Minibinder variants against a Bacteroidota response regulator

The binder covers a largely hydrophobic patch on a response regulator from Bacteroidota. The patch comprises one helix face, neighbouring loops and the start of another helix, and includes several charged side chains.

Target sequence: MKHINSTCLIDDDHIFIYAVKRILKTSQLCDDFTVFNNGEDAINGLKKAVTEKQHIPDLILLDINMPIMDGWQFLDEFKKLKTSKKITLYIVSSSVDPADLNKAKEYEQITDFIVKPITRSNLIKTLEQIDIGQ

Starting binder, 74 residues: NEEEIKEARDKYLLSFLELLDQGESVKEVLRKAKREARRLAKESKIGRKVAIAMLRALRYNIPLVVDGGEEYLQ

The predicted pose of the binder on its target:
Amino acid sequence: MKHINSTCLIDDDHIFIYAVKRILKTSQLCDDFTVFNNGEDAINGLKKAVTEKQHIPDLILLDINMPIMDGWQFLDEFKKLKTSKKITLYIVSSSVDPADLNKAKEYEQITDFIVKPITRSNLIKTLEQIDIGQ
Amino acid sequence: NEEEIKEARDKYLLSFLELLDQGESVKEVLRKAKREARRLAKESKIGRKVAIAMLRALRYNIPLVVDGGEEYLQ
């Protein structure tokens, strides 16, 4: 079973945050879980971690629709970061809007998608299948 | 005002989702949530808005917490 050392969730949906935290802890899929509620706080936290050579997440789960700085704005800043390891990034979306799917193609940083609503079992399967090795 | 309604909704919702995590049946949790919703609706116009939002969000989020929970979306 693959093991994720650190996951960062960037989402303002408190219920989804609760669900992900519980699954990661109870399934022992991940040791460390960090949350940001908007893109601005997230990018500032990641910049600080890079600059100070601190812990950088293995996995980012990124919501598109957030206040202050949305997921696309976060990605624009994120792609400028030079990190010591590759970070796997999944978009969390409540829809499969073709416009969002086409826009996602512009970002090499996006590994894949998680589409809401999602069941507990499917979220576990998705998280277990994430390839952190790269 | 709208932010306050969302905040209250989430507080109640999290408490009911926690009961599901602890093993209470979906039917029993829904019964408790409907009772709380009635109490909130009697207290004020704001309470009624919180009650409506909370019940809608609970049904939407049961699948995240309970295996097979999608059957309660209908």

All structures and binding effects described here are computed predictions, and none is an experimental measurement. Replacements are always in the binder, and residues belong to the binder unless marked as the target's. Each variant is made from and compared with the incumbent, the best design up to that point.

At the start, binder helix 1 lies against target Ile15 and Tyr18, with salt bridges to target Asp12 and Arg22. Helix 3 and the following loop cover target Ile15, Phe16, Ala19 and the stretch from Pro117 to Arg120.

1. The variant combines p.Pro63Ser in helix 3 with p.Glu70Tyr in the loop. Both original residues rest against target Thr119, and Pro63 shares a backbone hydrogen bond with target Arg120. Predicted binding is reduced. No reliable bound arrangement emerges, and this pair alone cannot show which replacement is responsible.

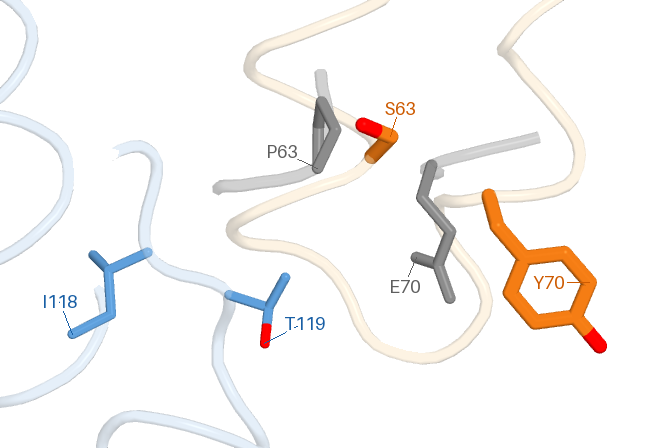
The p.Pro63Ser and p.Glu70Tyr replacements near target Ile118 and Thr119, with old side chains gray, new ones orange and target residues blue. Dashes in these pictures mark polar contacts in a single prediction; a bond that most other predictions lack is treated as absent in the text.

2. In helix 1, p.Leu13Trp replaces a leucine that contacts target Ile15. The variant ranks lower, and its placement on the target is uncertain. The bulky indole may not fit the space beside that isoleucine.

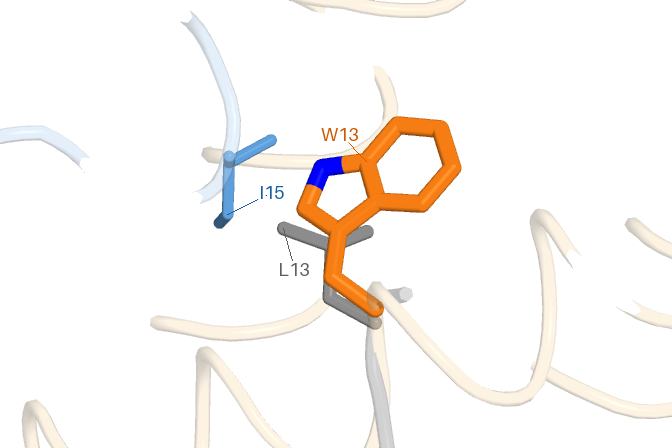
The p.Leu13Trp replacement beside target Ile15.

3. The replacement p.Leu64Val shortens a helix 3 side chain nestled among target Phe16, Ala19 and Ile118. The result is a predicted loss, with no dependable model of the complex. Valine plausibly lacks the reach to fill this hydrophobic site.

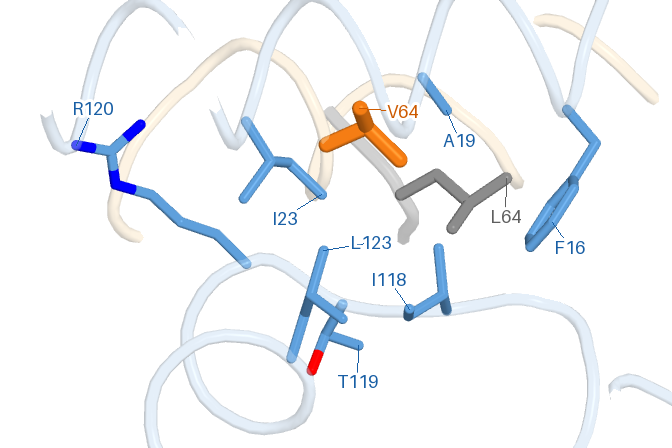
The p.Leu64Val replacement amid target residues including Phe16, Ala19, Ile23 and Ile118.

4. In the loop, p.Asp67Met replaces the aspartate that forms a salt bridge with target Arg120. This variant comes out far behind in the prediction and cannot be placed reliably. Methionine is uncharged, so loss of the charge pair is a likely cause.

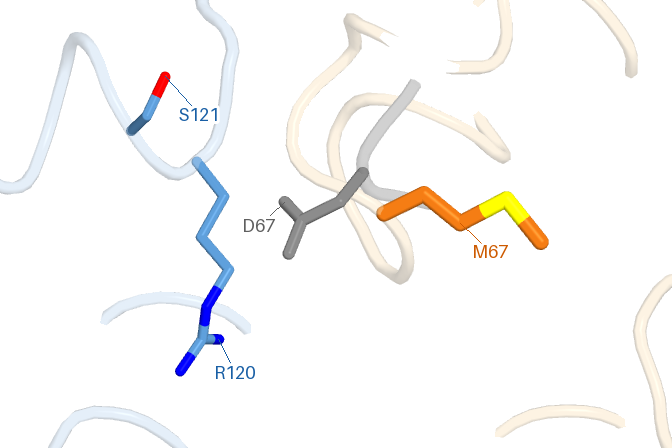
The p.Asp67Met replacement near target Arg120 and Ser121.

5. Here p.Glu18Trp accompanies p.Asp67Pro. Glu18 in helix 1 only grazes target Tyr18, while Asp67 pairs with target Arg120. The variant is inferior by the score, and its binding geometry is unresolved. Removing the acid at position 67 could suffice to explain this, though the tryptophan may contribute.

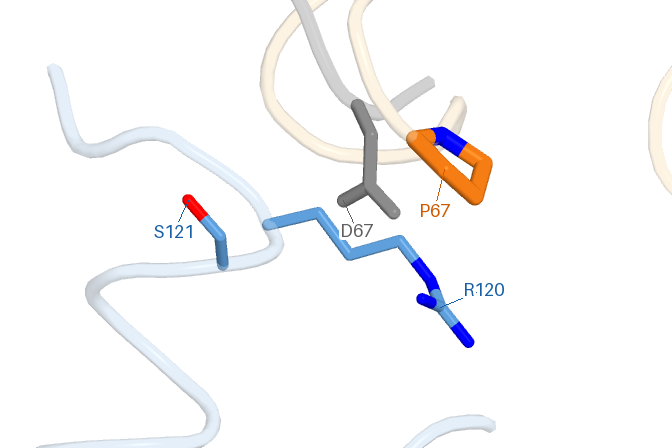
The p.Asp67Pro replacement near target Arg120 and Ser121.

6. Made alone, p.Glu70Tyr replaces the loop glutamate lying against target Thr119. Predicted binding is essentially unchanged, and the starting design remains the incumbent. Tyr70 finds no lasting partner, while Asp21 adds packing against target Tyr18 and Val65 gains a backbone hydrogen bond to target Arg120. The glutamate's contact appears dispensable, which points to Ser63 as the likelier liability in variant 1.

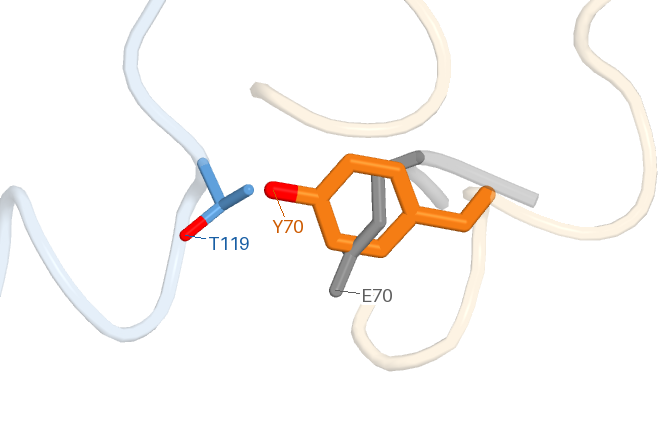
The p.Glu70Tyr replacement beside target Thr119.

7. With p.Leu13Val, the helix 1 leucine against target Ile15 becomes a smaller, branched residue. Predicted binding is improved, and Val13 is carried forward. Valine still meets target Ile15, although Leu17 loses its packing there. Taken with the tryptophan result, this suggests that a compact side chain lets the helix settle more comfortably.

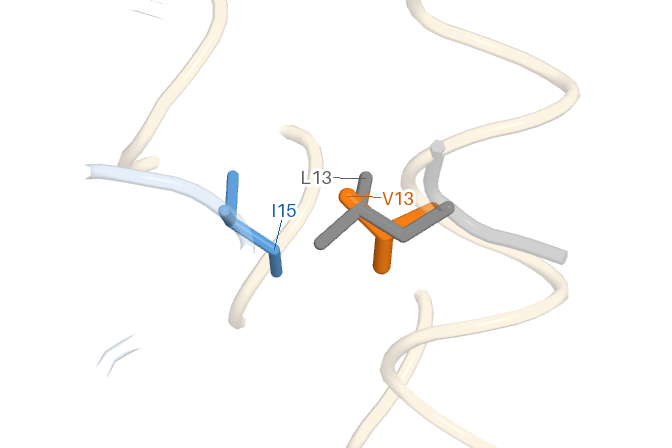
The p.Leu13Val replacement beside target Ile15.

8. The replacement p.Glu18Asp shortens a helix 1 acid that, in the incumbent, leans on target Tyr18. The two designs rank about level, so Glu18 stays. Aspartate hardly reaches the ring, suggesting that this packing contributes little in the present background.

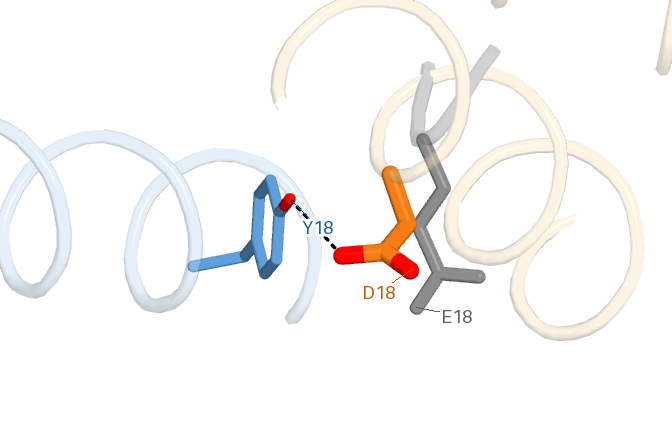
The p.Glu18Asp replacement beside target Tyr18.

9. Two tyrosines enter through p.Asp21Tyr and p.Asn61Tyr. Asp21 in helix 1 hydrogen-bonds to target Tyr18 and forms a salt bridge with target Arg22, while Asn61 in helix 3 touches target Ile15. The pair gives a predicted gain and becomes the incumbent. Tyr21 lies against target Tyr18 and Arg22. Tyr61 contacts target Asp13, Ile15 and Phe16 and hydrogen-bonds to that aspartate. Glu18 takes over the polar bonds Asp21 made, and Leu73 reaches target Pro117. The rings probably bury more surface, but neither can be credited separately here.

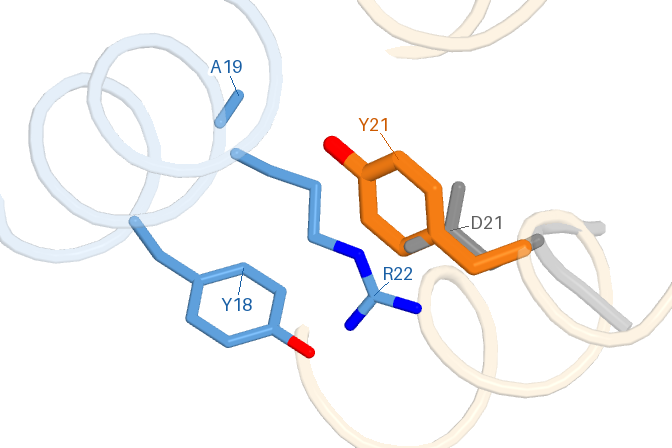
The p.Asp21Tyr replacement with target Tyr18, Ala19 and Arg22.

10. The variant joins p.Tyr60Ile to p.Asp67Trp. Tyr60 in helix 3 covers target Pro117, and Asp67 supplies the salt bridge to target Arg120. A large predicted loss follows, without a trustworthy bound structure. This fits the earlier removals of Asp67, although losing the ring against proline may also cost something.

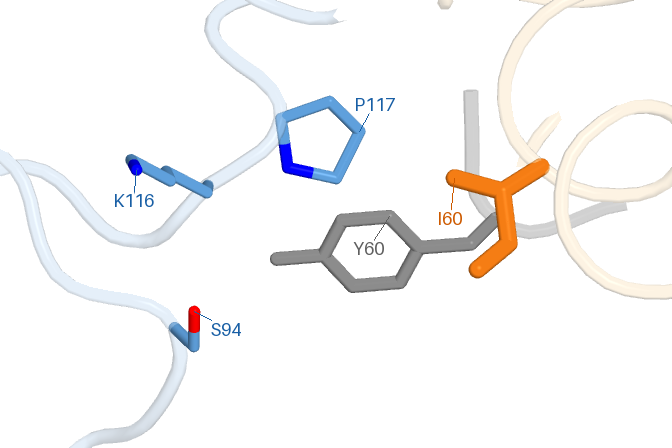
The p.Tyr60Ile replacement with target Ser94, Lys116 and Pro117.

11. In helix 3, p.Tyr61Leu replaces the tyrosine spanning target Asp13, Ile15 and Phe16. The variant ranks lower. Leucine keeps the hydrophobic contacts but cannot hydrogen-bond to target Asp13. The Glu18 salt bridge to target Arg22 and the Leu73 contact with target Pro117 also disappear. Tyrosine seems to suit this boundary by offering a ring to the nonpolar residues and a hydroxyl to the acid.

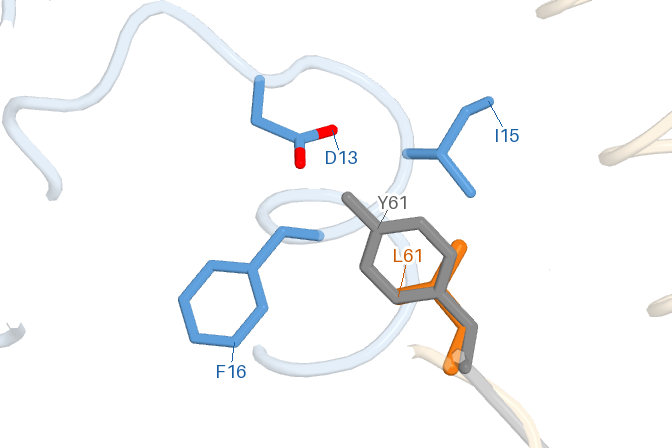
The p.Tyr61Leu replacement with target Asp13, Ile15 and Phe16.

12. The replacement p.Pro63Val changes the proline that touches target Thr119 and bonds through its backbone to target Arg120. Predicted binding is reduced. Valine preserves both interactions, but Glu70 loses contact with target Thr119, and Leu73 with target Pro117. Proline's restricted backbone may help position the following loop.

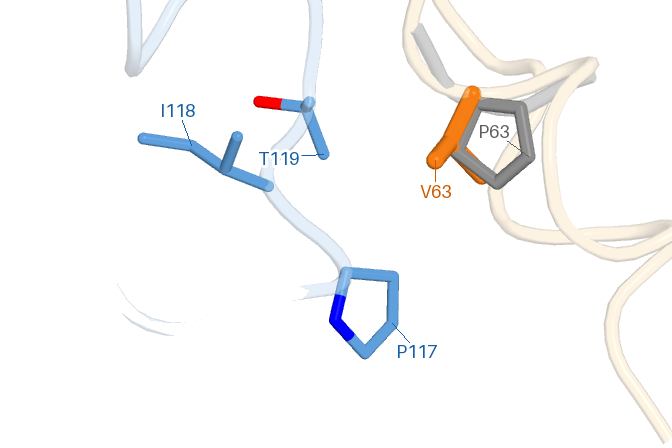
The p.Pro63Val replacement near target Pro117, Ile118 and Thr119.

13. Helix 1 receives p.Asp10Thr and p.Tyr21Phe. Asp10 sits against target Ile15, and Tyr21 against target Tyr18 and Arg22. The variant comes out ahead in the prediction, and both replacements are kept. Thr10 retains the contact, while Phe21 additionally reaches target Ala19 and Ile23. Tyr61 stops packing against target Asp13 but keeps its hydrogen bond, and Leu64 parts from target Ile118. Lower polarity beside hydrophobic surface could explain the gain, through either replacement or both.

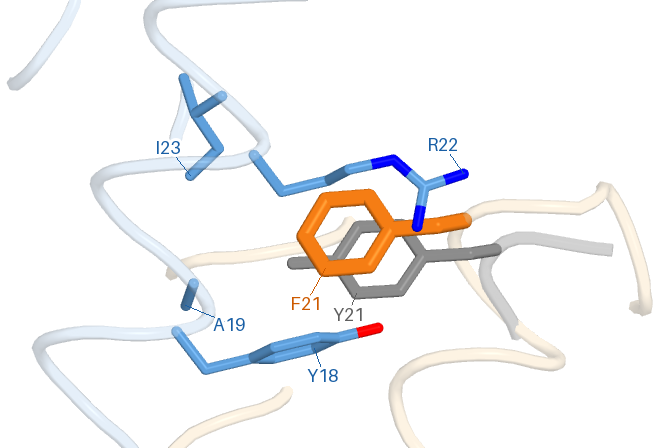
The p.Tyr21Phe replacement with target Tyr18, Ala19, Arg22 and Ile23.

14. With p.Leu14Phe, a ring replaces the helix 1 leucine touching target Ile15 and Tyr18. The outcome is a predicted loss. Phenylalanine keeps both partners and adds target His14, so the contacts do not explain the result.

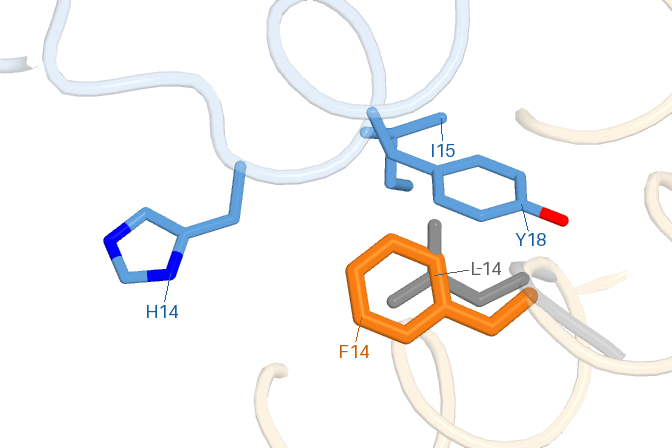
The p.Leu14Phe replacement with target His14, Ile15 and Tyr18.

15. Here p.Leu17Ala is paired with p.Tyr60Arg. Leu17 in helix 1 now only brushes target Ile15 and Tyr18, whereas Tyr60 rests on target Pro117. By the score, the variant is inferior. Ala17 has marginal contact with target Tyr18, as does Arg60 with target Pro117. Lost aromatic packing is a plausible cause, but the alanine's effect cannot be separated.

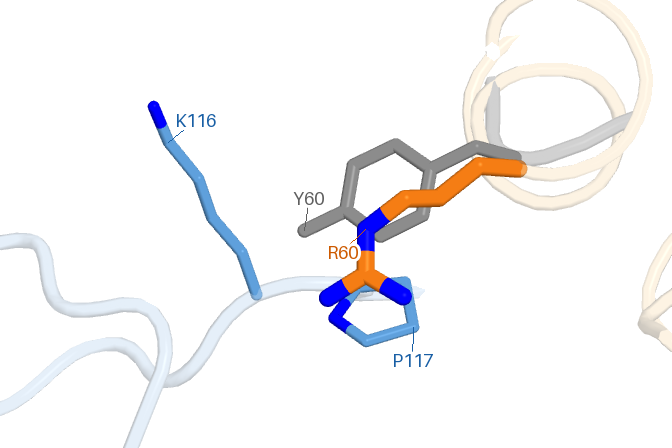
The p.Tyr60Arg replacement near target Lys116 and Pro117.

16. The variant carries p.Leu19Ala and p.Phe21Leu in helix 1. Leu19 has no persistent target partner, while Phe21 spans target Tyr18, Ala19, Arg22 and Ile23. Predicted binding is about unchanged, and the incumbent stays. Binder Ala19 likewise makes no lasting contact. Leu21 meets only target Tyr18 and Arg22, and Leu64 shifts from target Ile23 to Ile118. Nonpolar character at position 21 may therefore matter more than the ring's extra reach.

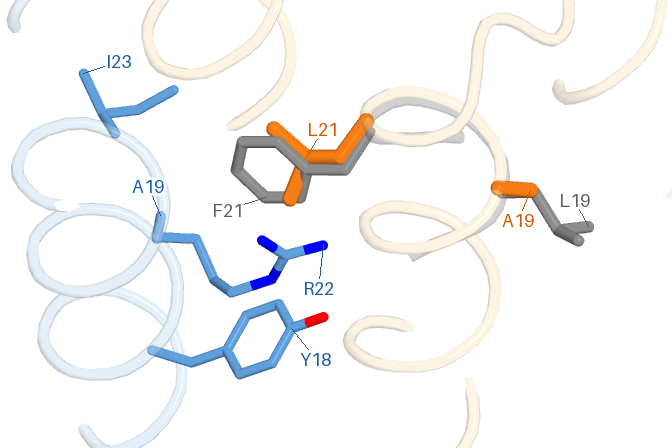
The p.Phe21Leu and p.Leu19Ala replacements with target Tyr18, Ala19, Arg22 and Ile23.

17. Helix 3 takes p.Pro63Lys and p.Leu64Lys. Pro63 makes the backbone bond to target Arg120, and Leu64 sits among target Phe16, Ala19 and Ile23. The variant ranks far lower. Lys63 merely skims target Pro117, while Lys64 moves to target Lys116 and Pro117 and forms a backbone hydrogen bond with target Ile118. Val65 now meets target Ala19, and Asp67 trades its salt bridge for a hydrogen bond to target Ser121. The cost of burying a charge probably drives this rearrangement, though losing the proline may contribute.

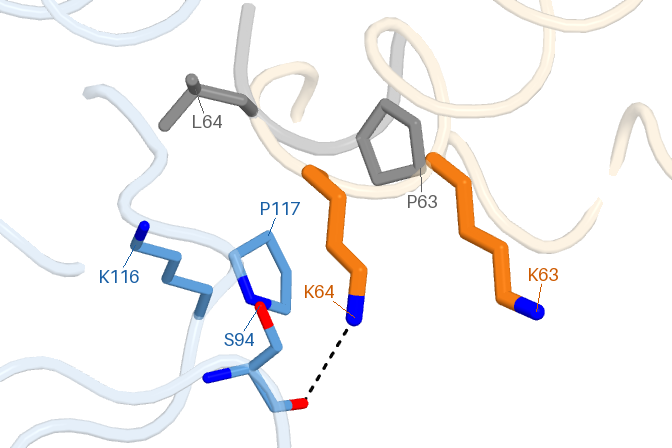
The p.Leu64Lys and p.Pro63Lys replacements near target Ser94, Lys116 and Pro117, with the old binder superposed on the new pose.

The best design overall is variant 13, which ranks far higher than the start in the prediction. It carries p.Asp10Thr, p.Leu13Val, p.Asp21Phe and p.Asn61Tyr.

Final binder: NEEEIKEARTKYVLSFLELLFQGESVKEVLRKAKREARRLAKESKIGRKVAIAMLRALRYYIPLVVDGGEEYLQ

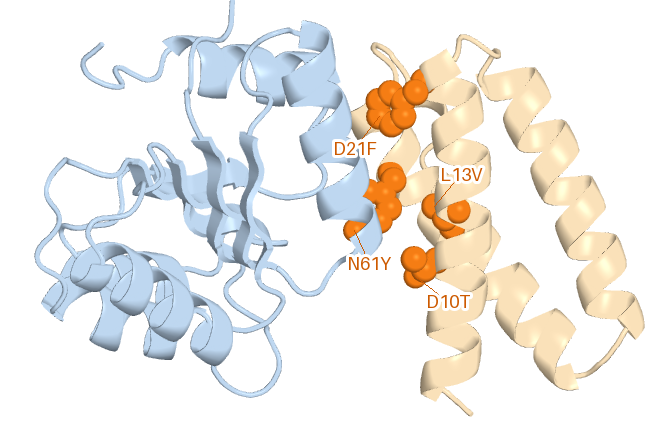
The final complex, with the target pale blue, the binder pale orange and side chains that differ from the start as orange spheres.

Against this target, the predictions favor closely fitted hydrophobic side chains flanked by specific polar partners. On helix 1, they prefer compact Val13 and Leu14 around target Ile15, accompanied by Thr10. A nonpolar residue at position 21, phenylalanine or apparently leucine, suits target Tyr18 and Arg22, while Glu18 supplies their polar bonds.

On helix 3 and the loop, the predictions favor Tyr61 reaching target Asp13, proline at 63, leucine at 64 against target Phe16 and Ala19, and Asp67 opposite target Arg120. Tyr60 over target Pro117 also looks worth keeping, on the evidence of paired replacements only, whereas position 70 tolerates tyrosine. The predictions disfavor bulky aromatics at 13 and 14, a shorter or charged residue at 64, and every tested variant that gives up Pro63 or Asp67.